Designing a nanobody against N-formylglutamate amidohydrolase

The target is N-formylglutamate amidohydrolase from Rhodobacterales, possibly a single domain of it. The binder is a 119-residue nanobody.

Target sequence: MEQTPLPPLLGPTEGPPVEILGEGGSGIVLACEHASHTVPEALDGLGLAEADRTSHAAWDPGARALGLALSARLDAPLVAARFSRLVHDCNRPDGADDAMPEQVERITVPGNRAITPPARAARIAALAQPFHAALSDQLDAAGPEAVLVTIHSFTPVWHGTPRDTQIGFLHDADDRLVKAMAKAPGLSLPVAINSPYGPQDGVTHTLIRHALPRGALNVMVEIRNDLLADATGIAAIADELTRALTHGLAACGHAAMACKEGRT

Starting nanobody: QVQLVESGGGLVQAGGSLRLSCAASGSIDGLSLYGWYRQAPGKQRELVAAITFDDFTFYADSVKGRFTISRDNAKNTVYLQMNSLKPGDTAVYYCNLDLETLLRLDDYWGQGTQVTVSS

The site combines helical surfaces around target residues T54, R64, A72 and A231 with loops bearing H37 and W59. All three nanobody CDR loops reach it. Numbering is sequential along each chain rather than following an antibody scheme.

The structures here are computed, so every effect on binding is a prediction, not a measurement. Each step alters the running best, initially the starting nanobody.

Problem: In CDR3, the backbone of L103 hydrogen-bonds to target T54. What comes of replacing L with E at position 103?

Solution: The replacement is predicted to improve binding and becomes the running best. E103 only grazes target T54 and W59, so contacts do not explain the gain. Glutamate may simply suit a largely exposed position better than leucine.

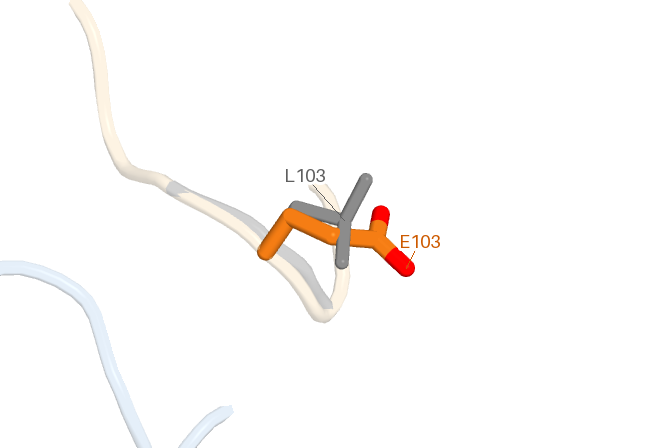
L to E at binder position 103, old side chain gray and new orange, with no target residue (blue in other close-ups) near enough to draw. Dashes in these pictures mark polar contacts in a single prediction; some don't hold up in repeat predictions, and the text doesn't count them.

Problem: Neighboring L102 rests against target P61, N225 and A229. How does L to F at position 102 fare?

Solution: It scores below the running best and is dropped. F102 keeps only the contact with A229, suggesting that a flat, rigid ring fits this spot less well than branched leucine.

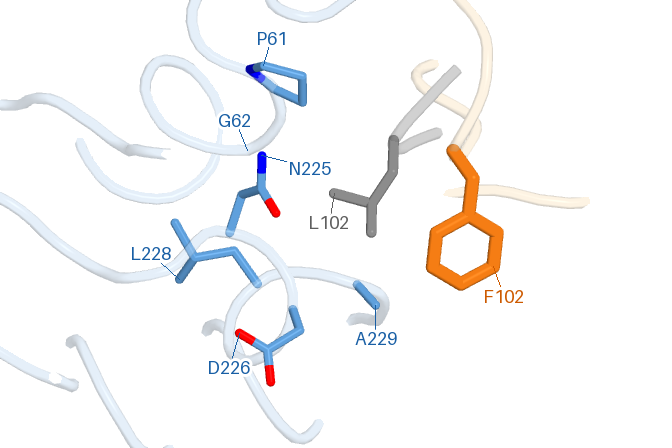
L to F at binder position 102, near target P61, N225 and A229.

Problem: R104 in CDR3 forms a salt bridge with target E50. What follows from R to H at position 104?

Solution: This is predicted to weaken binding, so arginine stays. H104 lies against target T54, but the salt bridge is gone. Histidine, shorter and mostly neutral, probably cannot supply the charge that E50 favors.

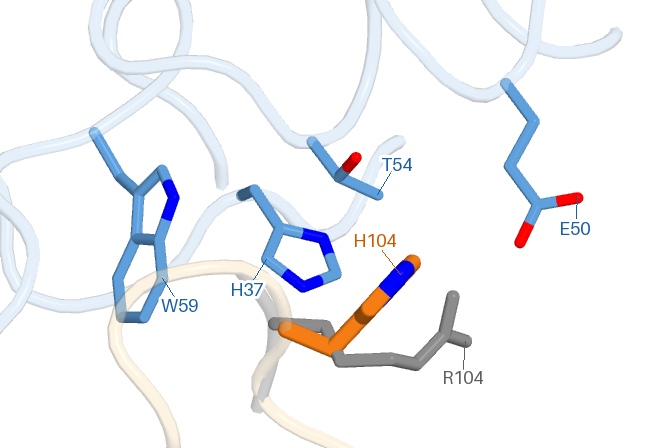
R to H at binder position 104, near target E50 and T54.

Problem: L33 in CDR1 brushes target L21, R64 and L68, while F56 in CDR2 sits against target A72. What happens with L to W at position 33 and F to Y at position 56?

Solution: The pair ranks far lower and is discarded. W33 presses against target A65 and L68, and Y56 still meets A72. Tryptophan's bulk may strain the fit, but the two effects cannot be separated.

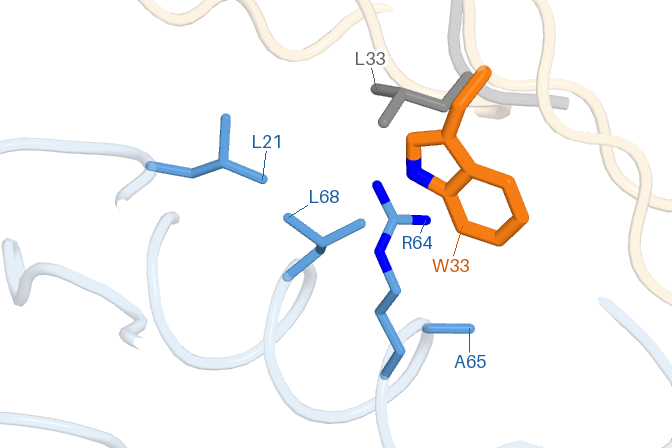
L to W at binder position 33, near target L21, R64, A65 and L68.

Problem: E100 in CDR3 lies against target W59 and hydrogen-bonds to the backbone of G62, while L102 meets target P61, N225 and A229. What about E to I at position 100 with L to M at position 102?

Solution: Binding is predicted to be greatly impaired, and neither replacement is kept. The model cannot place this variant reliably, so its contacts are unknown. Isoleucine's side chain cannot hydrogen-bond, which is one plausible cause, though methionine may contribute.

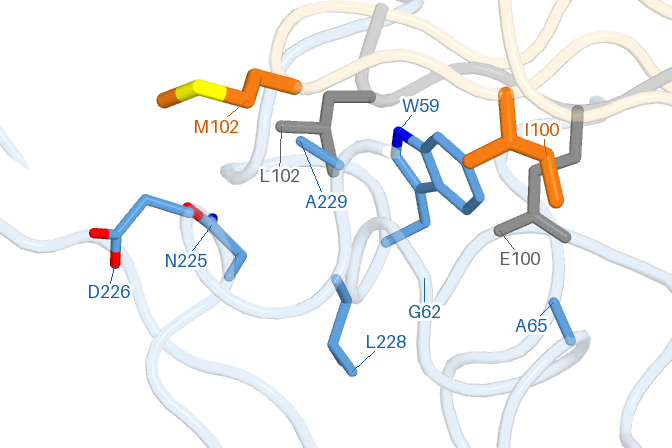
E to I at binder position 100 and L to M at position 102, near target W59, G62, N225 and A229.

Problem: F58 in CDR2 contacts target G22 and S71, and E100 engages target W59 and G62. What is the effect of F to I at position 58 with E to R at position 100?

Solution: The variant scores far below the running best and is set aside, with no dependable binding position. Arginine would reverse the charge near target R64, and isoleucine offers less surface than a ring. Both steps that remove E100 fare badly, hinting that it matters, but neither isolates it.

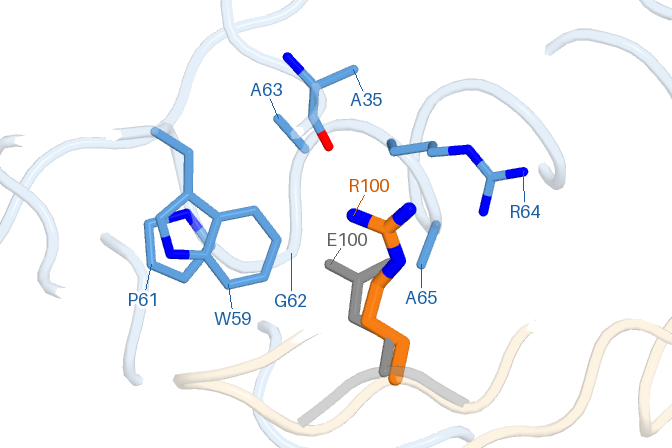
E to R at binder position 100, overlaid on the running best, near target W59, G62 and R64.

Problem: D54 in CDR2 makes a salt bridge with target R73. How does D to L at position 54 compare?

Solution: It ranks about level, and the running best is unchanged. L54 gives up the salt bridge and settles against target A235. The nonpolar contact may roughly repay the lost charge pair.

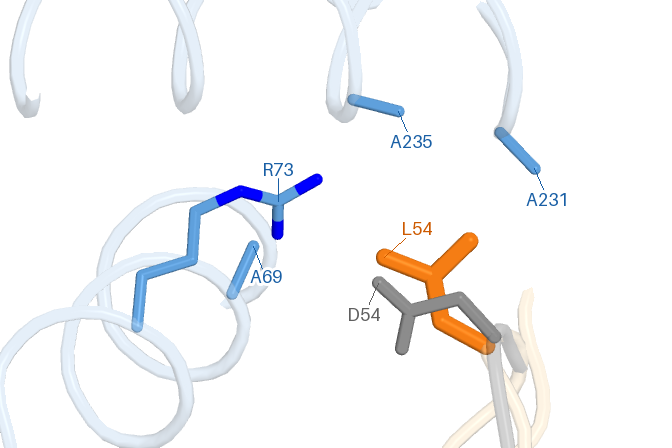
D to L at binder position 54, near target R73 and A235.

Problem: F56 touches target A72, and D98 in CDR3 pairs with target R64. What results from F to L at position 56 and D to E at position 98?

Solution: Predicted binding is essentially unchanged, and the pair is not adopted. L56 still touches A72, E98 still pairs with R64, and binder L105 gains contact with target H37. Both replacements seem to preserve the chemistry their partners need.

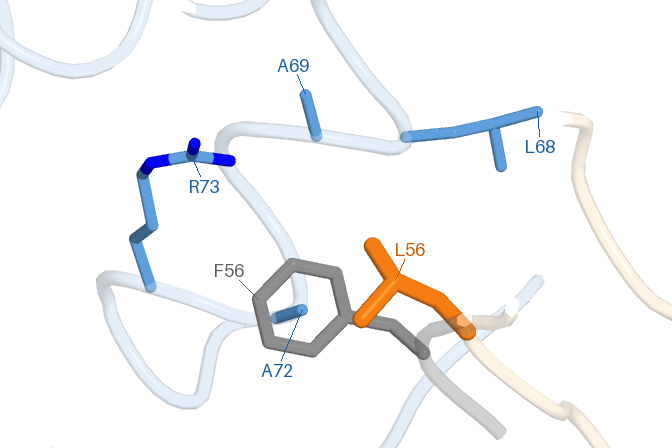
F to L at binder position 56, near target L68, A69, A72 and R73.

Problem: L33 is loosely in touch with target L21, R64 and L68, and F56 with its partner A72 is as before. What do L to D at position 33 and F to L at position 56 do together?

Solution: They are predicted to weaken binding and are dropped. L56 keeps the A72 contact. D33 forms a salt bridge with target R64, but binder D98 loses its own. Binder L31 also loses target I234, and binder L102 loses target P61. Since L56 was tolerated in the previous pairing, aspartate is the likelier cause, perhaps competing for R64 and shifting the loops.

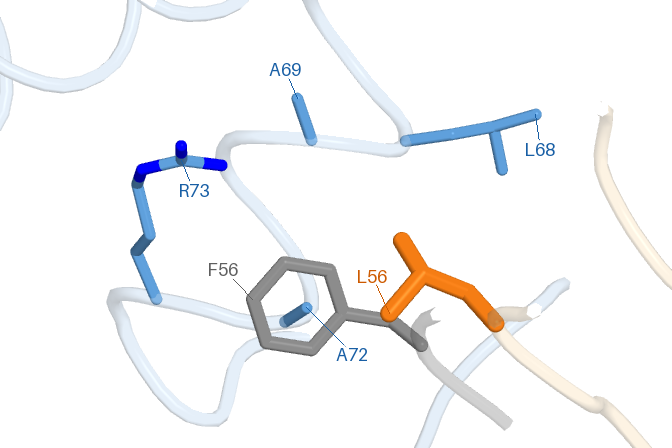
F to L at binder position 56, with target L68, A69, A72 and R73.

Problem: L102 nestles against target P61, N225 and A229. Where does L to Y at position 102 rank?

Solution: It ranks far lower, so leucine remains. Y102 hydrogen-bonds to target N225 and contacts N225, D226 and A229, yet loses P61. Phenylalanine loses P61 too, suggesting that rings fit poorly here and that an added hydrogen bond does not compensate.

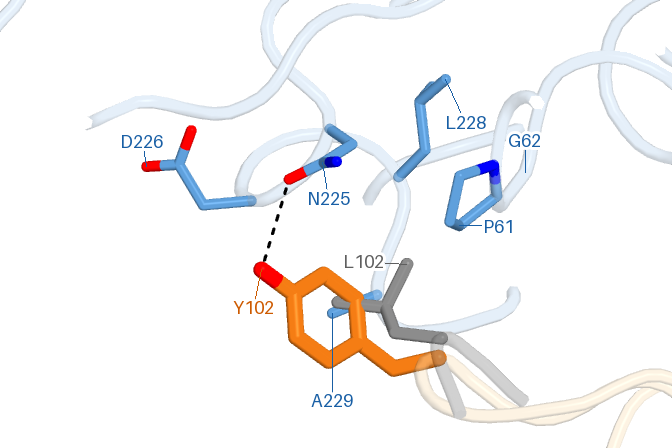
L to Y at binder position 102, near target P61, N225, D226 and A229.

Problem: L33 skims target L21, R64 and L68, and E103 skims target T54 and W59. What happens with L to F at position 33 and E to H at position 103?

Solution: The combination is predicted to impair binding and is not kept. F33 leans on target A65 and L68, H103 remains peripheral, and binder L102 loses target P61. The ring may nudge the nanobody out of place, though removing the favorable glutamate could also explain the decline.

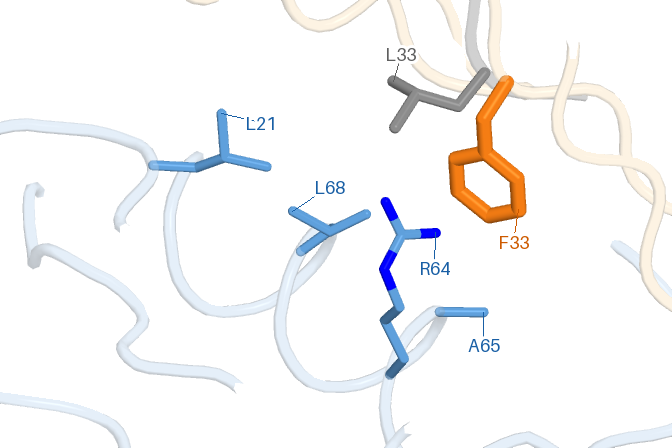
L to F at binder position 33, near target L21, R64, A65 and L68.

Problem: D54 pairs with target R73, and L102 contacts target P61, N225 and A229. L105 in CDR3 lies against target S36 and W59, its backbone hydrogen-bonded to H37. How do D to T at position 54, L to R at position 102 and L to F at position 105 fare?

Solution: The trio scores far below the running best and is discarded. No trustworthy arrangement of the complex emerges. The other results at position 102 make arginine a suspect, but any of the three could be responsible.

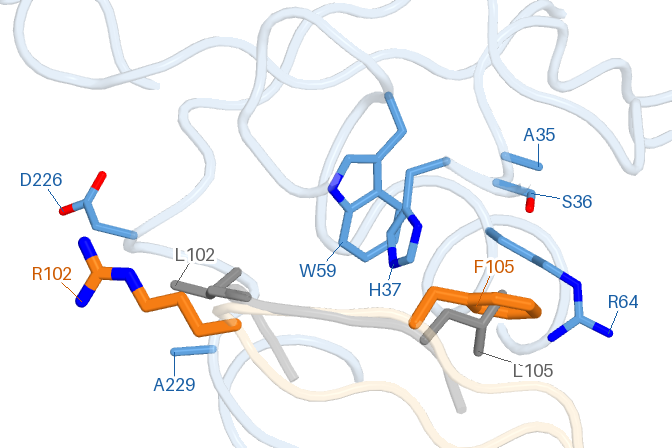
L to R at binder position 102 and L to F at position 105, near target S36, H37, W59, D226 and A229.

Problem: T52 in CDR2 has no consistent target contact, while L105 engages target S36, H37 and W59. What comes of T to N at position 52 with L to R at position 105?

Solution: The pair is predicted to strengthen binding greatly and becomes the running best. N52 touches target L68. R105 keeps the backbone hydrogen bond to target H37, adds one to the backbone of A35, and forms a salt bridge with E19. It also lies along W59 and R64, despite sharing R64's charge. Arginine's long stem and polar tip plausibly suit this mixed surface, although its share of the gain is not isolated.

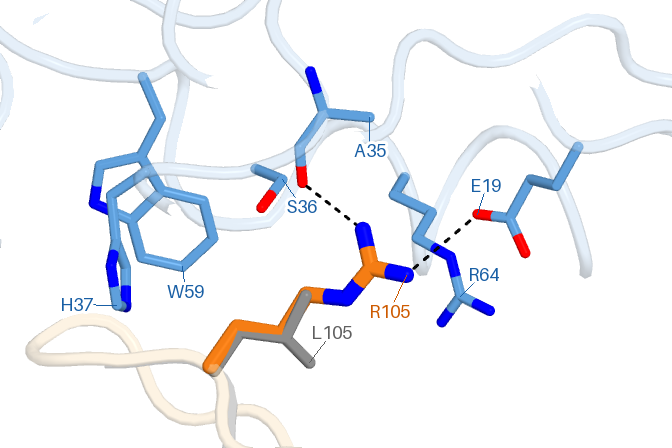
L to R at binder position 105, near target E19, A35, H37, W59 and R64.

Problem: D54 now only grazes target A69 and R73, and F56 rests on target A72. D98 pairs with target R64 but sits near the like-charged E19. What follows from D to L at position 54, F to N at position 56 and D to E at position 98?

Solution: The variant ranks higher and becomes the running best. L54 reaches target A235, N56 keeps A72, and E98 holds R64 without the close approach to E19. Binder L33 and F58 gain contact with target L68, and binder F53 with target A65. Meanwhile, binder N52 loses L68, R104 loses H37, and R105 loses its bridge to E19.

L54 and E98 each appeared in level steps earlier. Leucine may cost less now that the R73 salt bridge is already gone, and glutamate may ease repulsion, but N56 could equally account for the gain.

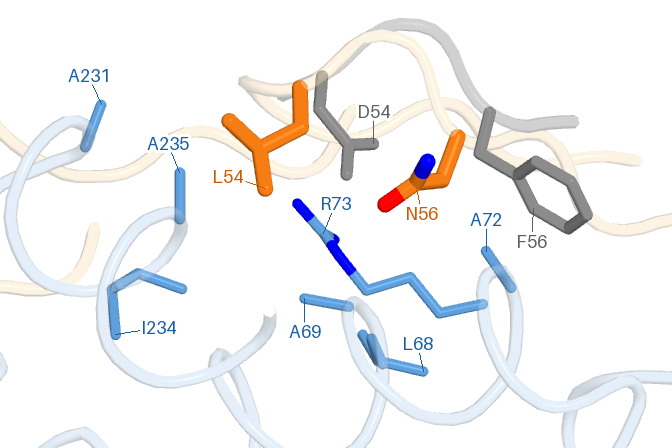
D to L at binder position 54 and F to N at position 56, near target A69, A72, R73 and A235.

The overall best carries N52, L54, N56, E98, E103 and R105. It ranks far higher than the starting nanobody, and its interface is predicted with confidence.

Final nanobody: QVQLVESGGGLVQAGGSLRLSCAASGSIDGLSLYGWYRQAPGKQRELVAAINFLDNTFYADSVKGRFTISRDNAKNTVYLQMNSLKPGDTAVYYCNLELETLERRDDYWGQGTQVTVSS

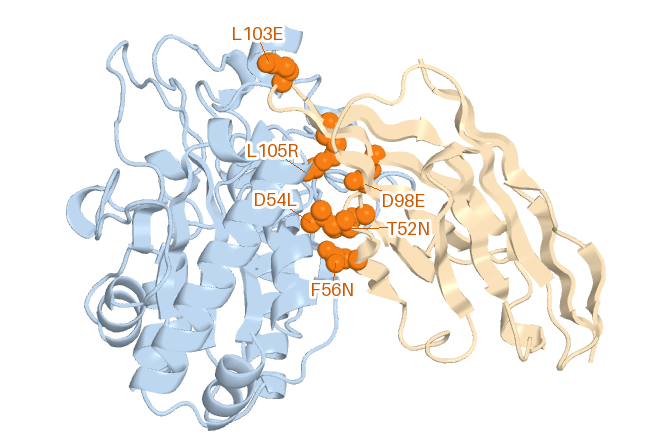
The final complex, with the target pale blue, the nanobody pale orange and the changed side chains as orange spheres.

The predictions favor a CDR3 that matches the target's charges and exposed backbone. That means an acid at binder position 98 for target R64, glutamate at 100 for W59 and G62, and arginine at 104 for E50. Leucine at 102 suits target P61, N225 and A229. Glutamate is favored at 103, and arginine at 105, introduced alongside N52, fits against target A35, H37 and W59.

Elsewhere, the modeled interface is largely nonpolar. Binder L31, F53 and L54 cover the target helix bearing A231, I234 and A235, while L33 and F58 meet target L68. Position 56 reaches target A72 without needing a ring, and framework K64 pairs with target E23.

The predictions argue against aromatic rings at binder position 102 and histidine at 104. Less certainly, because these changes come in combinations, they disfavor removing E100 or putting a ring or an acid at 33. An extra hydrogen bond or salt bridge appears to be of little use when it disturbs the surrounding fit.